Biochemist: What are we starting from?

Structural biologist: A nanobody against an EthD family reductase from Hyphomicrobiales. The structures and binding effects are a model's predictions, plausible but unmeasured.

Biochemist: The target sequence is MHKLIALYNHPADIIQFRQHLEQVHLPLVSKFQNLRAMRHAFDIAGGDNSPYYALVECEFDTRDAMQAALDSPEGAAAAADVPNYAAAGVTILTYEVAAQLRCERFSGDAR

The starting nanobody, numbered sequentially, is QVQLQESGGGLVQAGGSLRLSCAASGNIRRLLFAGWYRQAPGKEREFVAGISHKGITLYADSVKGRFTISRDNAKNTVYLQMNSLKPEDTAVYYCAVIRSVDYSSGIWLLYWGQGTQVTVSS

The predicted pose of the binder on its target:
């Protein structure tokens, strides 16, 4: 599993940012080939003086699948849209998921 | 740091042509996307045309068939050839570039030019 995280700095106009991201940008990203899942959040917590207001998380099967999506016409269309709403800046982080730890709690017989 | 210098704007009659240039200087490695955007008075800035690092060209529907984006990598310059200009093309035209700043992260930086005025008279 390979992930991409877009971290958005605080926009000058939060209402416009939220509307554009949901109504325009995310639909463009949803067209990426081999996109397995996409999640987003606003008003994220990062401690005092955190520069980040929002994030978008994308999942792909492999790094090559992610890179192919970014290099495609769909990826170019998404890149072209970023200046329309993210003038305050965006940081893209990518990584391979190393392991998934599950917290397993089972109700056993009371004894 | 990237600096963008736009040129080629001006006054032209409807049906005429202009060629805009955007010359990039400074640290221009890993230029992911370059594009032209425009803003008319009282309107929001809108995408006009762009070109990706893979050479994929994109155009707004309103300019398809009339505008052509191209790139000269030797001069680090992006061009917008605007033909069959209409009064509704009147706007300040801005060049924008997106690039990554280092090898270990995908931090994307957005750079804007100062803008060049295009005025199309009827």
């Amino acid at each position: 599993m390979h992930k991409l995280i877009a971290l958005y700095n605080h926009p000058a106009d939060i209402i416009q940012f939220r509307q554009h991201l949901e109504q325009v940008h995310l639909p463009l990203v949803s067209k990426f080939q081999n996109l397995r899942a996409m999640r987003h959040a606003f008003d994220i917590a990062g401690g005092d003086n955190s520069p980040y207001y929002a994030l978008v998380e994308c999942e792909f099967d492999t790094r090559d699948a992610m890179q192919a999506a970014l290099d495609s016409p769909e990826g170019a269309a998404a890149a072209a849209d970023v200046p329309n709403y993210a003038a305050a800046g965006v940081t893209i982080l990518t990584y391979e998921v190393a392991a998934q730890l599950r917290c397993e709690r089972f109700s056993g017989d009371a004894r | 740091q990237v600096q963008l210098q736009e040129s080629g704007g001006g006054l032209v009659q409807a049906g005429g042509s202009l060629r805009l240039s955007c010359a990039a200087s400074g640290n221009i490695r890993r230029l992911l996307f370059a594009g032209w955007y425009r803003q008319a008075p009282g309107k929001e800035r809108e995408f006009v045309a762009g070109i990706s690092h893979k050479g994929i060209t994109l155009y707004a529907d309103s300019v398809k068939g009339r505008f052509t984006i191209s790139r000269d990598n030797a001069k680090n310059t992006v061009y917008l050839q605007m033909n069959s200009l209409k009064p509704e093309d009147t706007a300040v035209y801005y060049c924008a570039v997106i690039r990554s700043v280092d090898y270990s992260s995908g931090i994307w930086l957005l750079y804007w030019g100062q803008g060049t005025q295009v005025t199309v008279s009827s």

How does it sit?

Structural biologist: CDR1, CDR2 and framework side chains cover the target's helical stretch from Asp71 to Pro83. Binder Tyr37 hydrogen-bonds to the backbone of target Ala80, while CDR3 meets a target strand at Ile92.

Biochemist: The first candidate changes Leu58 to Ser, Gly106 to Ile and Ile107 to Val.

Structural biologist: Leu58 in CDR2 covers target Ala76 and Ala77. In CDR3, Gly106 forms a backbone hydrogen bond with target Ile92, and Ile107 grazes target Thr91. The candidate ranks far lower, with no reliable placement. Lost nonpolar cover or a branched residue restricting the loop could be responsible.

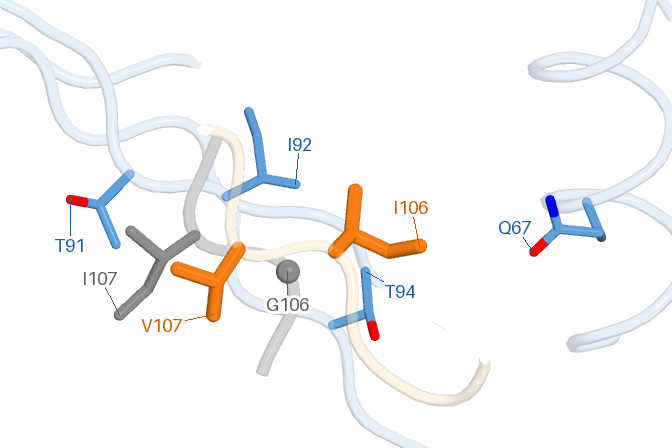
Gly106 to Ile and Ile107 to Val, overlaid on the parent's pose near target Thr91 and Ile92, with old side chains gray, new ones orange and target residues blue. Here and below, any dashes link polar atoms that lie close in one sampled model; only those that persist from model to model count as bonds in the text.

Biochemist: What about Lys54 to Glu, Leu58 to Gly and Leu110 to Phe?

Structural biologist: Lys54 lies against target Asp71, Leu58 against the helix alanines, and Leu110 against target Pro83. The predicted loss is large, and the pose is uncertain. Glutamate may repel the aspartate, and glycine leaves nothing to cover the alanines.

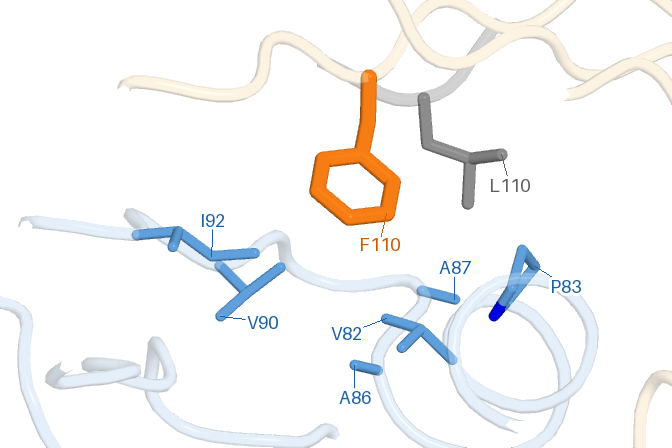
Leu110 to Phe near target Pro83 and Val90.

Biochemist: And Gly106 to Gln with Leu110 to Ala?

Structural biologist: These meet target Ile92 and Pro83, respectively. The candidate comes out behind in the prediction. Both contacts survive and binder Ile98 gains target Ala79, but binder Ile56 loses target Ala76. Alanine perhaps covers the proline less well.

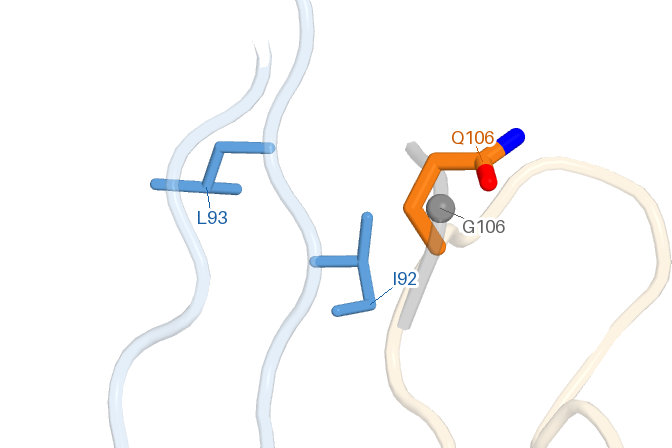
Gly106 to Gln beside target Ile92 and Leu93.

Biochemist: Trp108 to Met and Leu109 to Ile?

Structural biologist: In CDR3, Trp108 rests on target Ile92, while Leu109 has no lasting contact. Predicted affinity increases, and this becomes the parent sequence. The pose shifts: Met108 contacts Ile92 and takes over the backbone bond from Gly106, and Ile109 brushes target Val90 and Thr91. Binder Leu32 reaches target Leu70, and Ile98 moves from target Pro83 to Val82. Flexible methionine may let the loop settle against the strand, though neither edit is isolated.

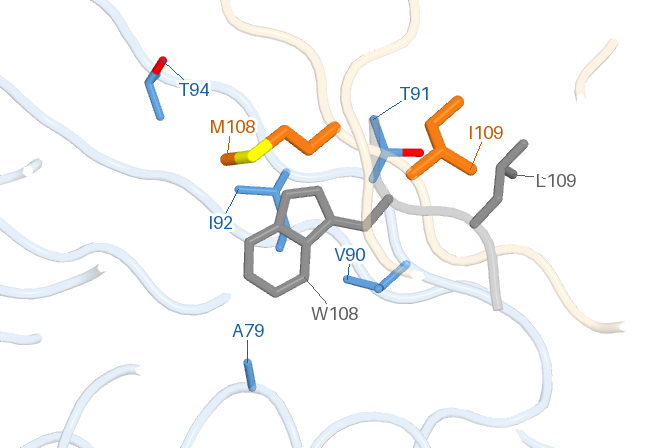
Trp108 to Met and Leu109 to Ile along target Val90, Thr91 and Ile92.

Biochemist: Ser52 to His, with Ile109 back to Leu?

Structural biologist: Ser52 in CDR2 just reaches target Ala76, and Ile109 skims the strand. The modelled interaction gets much weaker. His52 hydrogen-bonds to target Leu70's backbone and Leu109 contacts target Thr91, but binder Leu32, Phe33 and Ile98 each lose a nonpolar partner. The ring may wedge the surfaces apart.

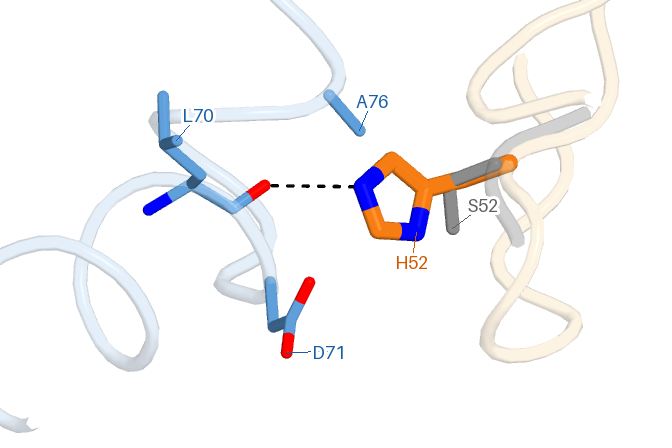
Ser52 to His among target Leu70, Asp71 and Ala76.

Biochemist: Leu32 to Gly and Met108 to Glu?

Structural biologist: Leu32 in CDR1 touches target Leu70, and Met108 holds target Ile92. This ranks lower. Gly32 loses its contact, while Glu108 keeps the backbone bond but puts a charge against a hydrophobic residue. Either could cost something.

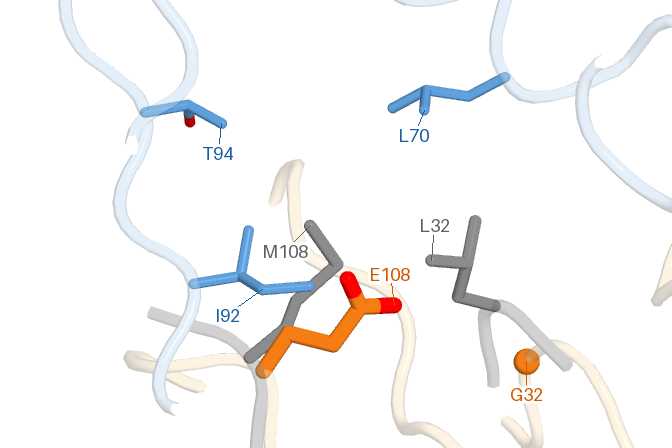
Leu32 to Gly and Met108 to Glu near target Leu70 and Ile92.

Biochemist: His53 to Glu and Leu58 to Tyr?

Structural biologist: His53 hydrogen-bonds to target Asp71, and Leu58 sits on target Ala76. Predicted affinity decreases sharply. Glu53 brings a like charge near Asp71, probably repelling it, and Tyr58 only grazes target Ala77.

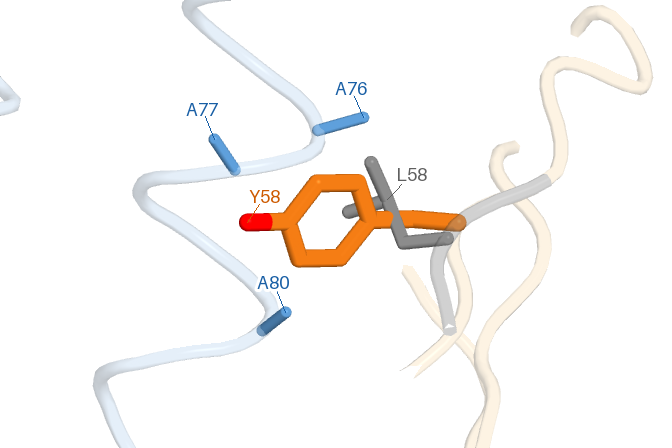
Leu58 to Tyr beside target Ala76, Ala77 and Ala80.

Biochemist: Ile98 to Ser and Ile107 to Met?

Structural biologist: These CDR3 isoleucines touch target Val82 and Leu93, respectively. The candidate falls far behind in the prediction, without a trustworthy pose. Small, polar serine presumably suits the valine poorly.

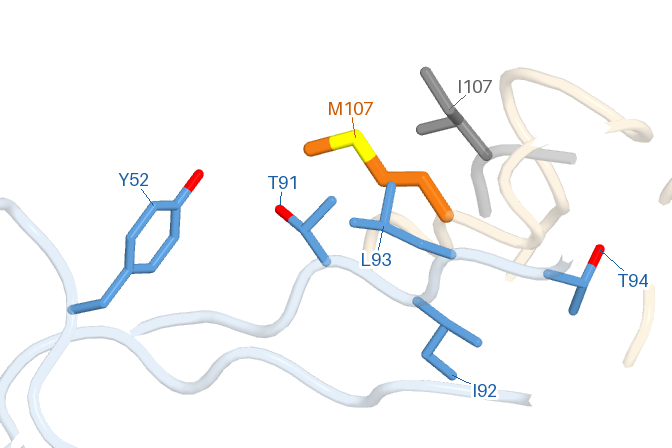
Ile107 to Met, overlaid on the parent's pose near target Ile92 and Leu93.

Biochemist: Phe33 to Trp and His53 to Lys?

Structural biologist: Phe33 in CDR1 spans target Ala76, Ala79 and Ala80, while His53 bonds to target Asp71. The ranking is about level, so the parent sequence stays. Trp33 covers the same alanines, and Lys53 only brushes target Gln67 and Asp71. The small alanines apparently leave room for a larger ring.

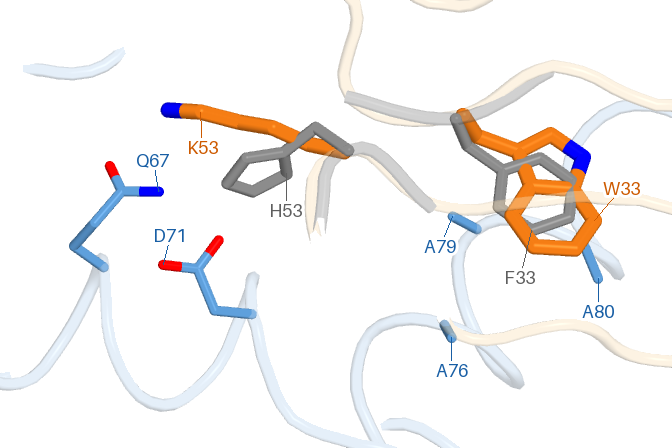
Phe33 to Trp and His53 to Lys near target Asp71, Ala76, Ala79 and Ala80.

Biochemist: Phe33 to Val and Lys54 to Asn?

Structural biologist: Phe33 covers those alanines, and Lys54 meets target Asp71. There is a large predicted loss and no dependable pose. Valine may be too short to replace the ring, though the asparagine could contribute.

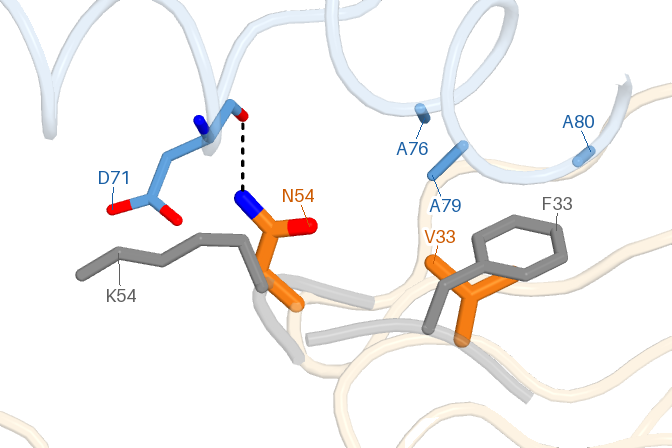
Phe33 to Val and Lys54 to Asn near target Asp71, Ala79 and Ala80.

Biochemist: Ile98 to Leu and Gly106 to Leu?

Structural biologist: Ile98 contacts target Val82, and Gly106 now bonds to target Thr94, backbone to backbone. The candidate ranks much lower. Leu98 turns to target Ile92, Leu106 loses the bond, and binder Leu32 leaves target Leu70. The loop seems to sit less snugly.

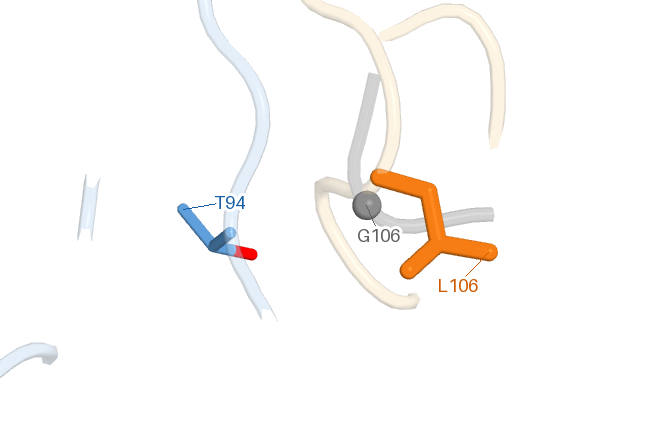
Gly106 to Leu beside target Thr94.

Biochemist: What about Ile98 to Phe and Gly106 to Phe?

Structural biologist: Starting from those same contacts, the modelled interaction gets weaker. Phe98 reaches target Ala79, Val82, Val90 and Ile92, and Phe106 leans on target Thr94. However, the backbone bond and Leu32's contact disappear again, which may outweigh the added packing.

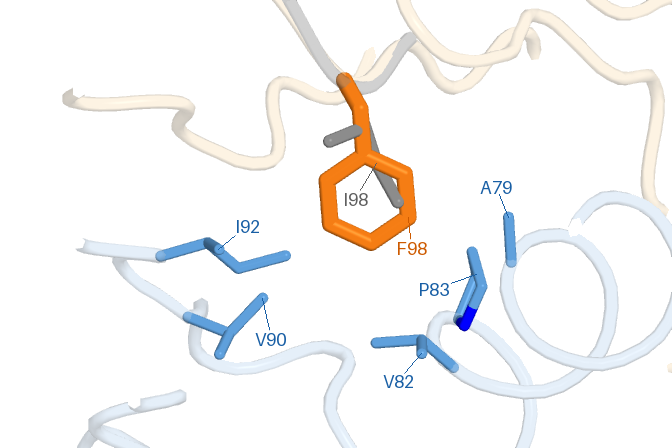
Ile98 to Phe among target Ala79, Val82, Val90 and Ile92.

Biochemist: Lys54 to Ala, Tyr103 to Ser and Gly106 to Asn?

Structural biologist: Lys54 touches target Asp71, Tyr103 in CDR3 has no regular partner, and Gly106 bonds to target Thr94. This brings a predicted gain and becomes the parent sequence. Ala54 and Asn106 keep those contacts, Ser103 stays free, and binder Phe33 loses target Ala76. Asparagine tolerates some glycine-like backbone shapes, but the contacts don't explain the gain.

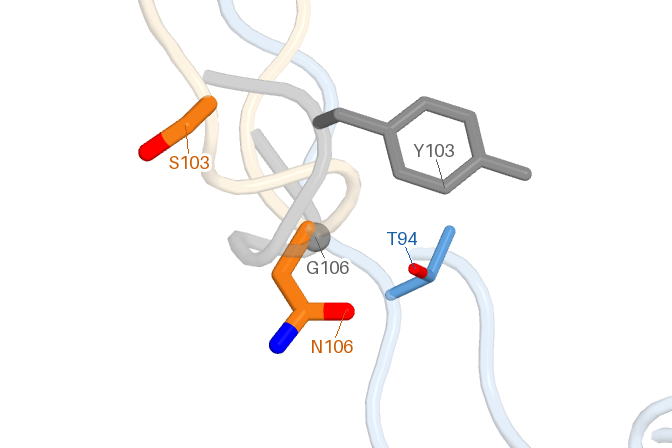
Gly106 to Asn and Tyr103 to Ser, with target Thr94.

Biochemist: Leu58 to Ile and Ser105 to Val?

Structural biologist: Leu58 rests on target Ala76, while Ser105 in CDR3 has no persistent contact. Predicted affinity decreases, although Ile58 adds target Ala77 and Val105 remains free. The contacts offer no clear reason.

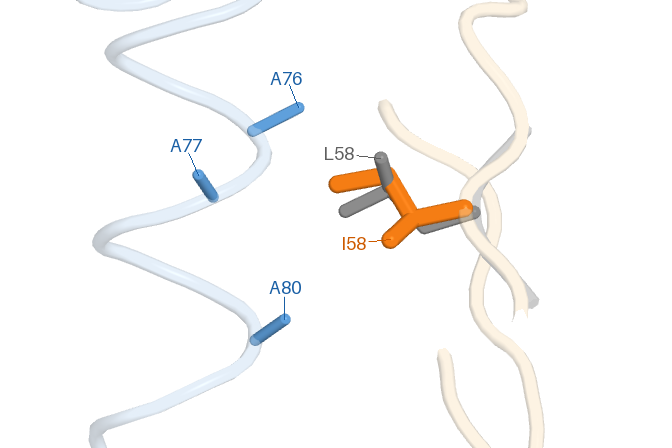
Leu58 to Ile beside target Ala76 and Ala77.

Biochemist: Ser52 to Trp and Ile98 to Phe?

Structural biologist: Ser52 skims target Ala76, and Ile98 meets target Val82. The prediction puts this far behind, with no credible placement. Phe98 allowed a pose earlier, so I suspect crowding at position 52, as with histidine.

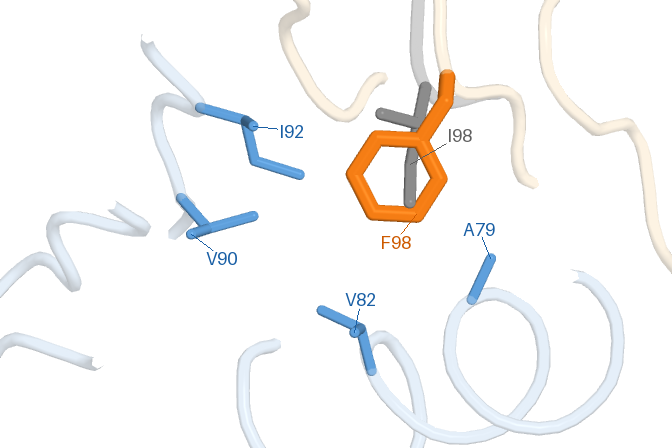
Ile98 to Phe near target Val82, Val90 and Ile92.

Biochemist: Leu31 to Ile and His53 to Gly?

Structural biologist: Leu31 in CDR1 has no stable contact, and His53 now only grazes target Asp71. The candidate ranks higher and becomes the parent sequence. Neither new residue touches the target consistently, so any benefit may come through loop shape.

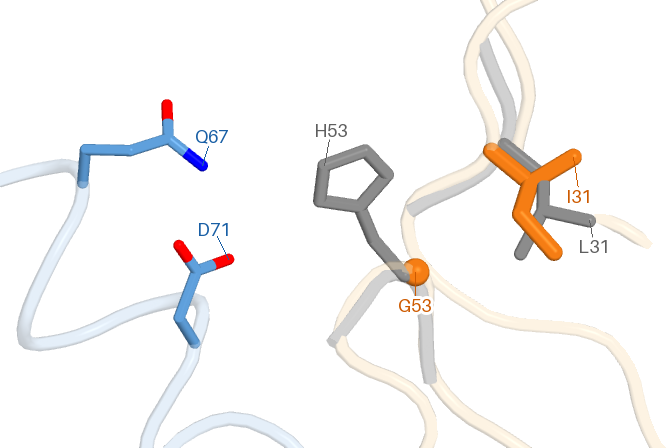
His53 to Gly and Leu31 to Ile, with target Gln67 and Asp71.

Biochemist: Arg30 to Ser and Phe33 to Tyr?

Structural biologist: Arg30 has no regular partner, while Phe33 covers target Ala79 and Ala80. Predicted affinity is essentially unchanged, and the parent sequence stays. Ser30 is also free, and Tyr33 keeps both contacts, though binder Leu32 loses target Ala79. Another aromatic ring seems to serve equally well.

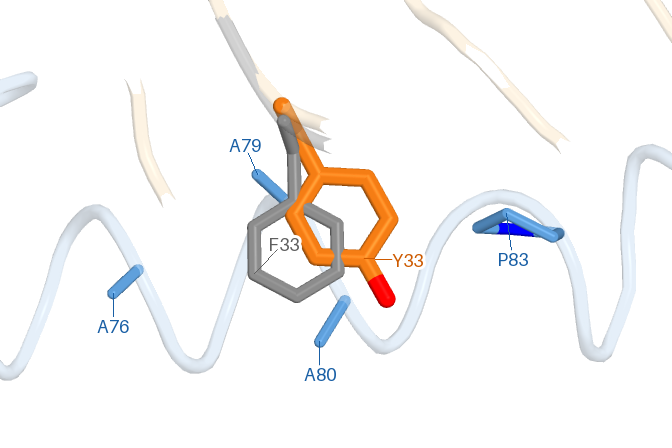
Phe33 to Tyr over target Ala79 and Ala80.

Biochemist: Which design is best overall?

Structural biologist: The one carrying Leu31 to Ile, His53 to Gly, Lys54 to Ala, Tyr103 to Ser, Gly106 to Asn, Trp108 to Met and Leu109 to Ile. It ranks far above the start, with a confidently predicted interface.

Its sequence is QVQLQESGGGLVQAGGSLRLSCAASGNIRRILFAGWYRQAPGKEREFVAGISGAGITLYADSVKGRFTISRDNAKNTVYLQMNSLKPEDTAVYYCAVIRSVDSSSNIMILYWGQGTQVTVSS

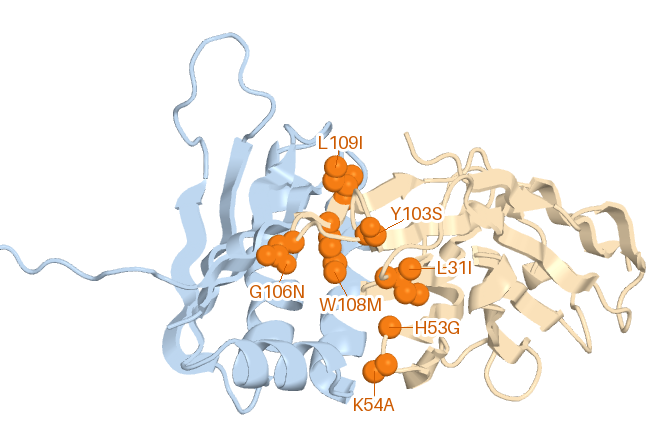
The final complex, with the target pale blue, the binder pale orange and side chains that differ from the start as orange spheres.

Biochemist: So what does this target want?

Structural biologist: The predictions favor nonpolar cover for its helical face: binder Leu32 on target Leu70, an aromatic at 33 over Ala79 and Ala80, Ile56 and Leu58 on Ala76, and Ile98 on Val82. Framework Phe47 meets target Ala80, while Tyr37 and Trp112 contact target Pro83 and hydrogen-bond to the target's backbone.

Along the strand, they favor binder Ile107 against target Leu93, with Met108 and Leu110 pairing their backbones with target Ile92 and Val90. Binder positions 52 to 54 do best with small residues, and 106 with asparagine or glycine.

They disfavor acids near target Asp71, rings at binder position 52, large hydrophobic residues at 106, and shrinking the nonpolar anchors. Because the edits came in groups, these preferences remain inferences.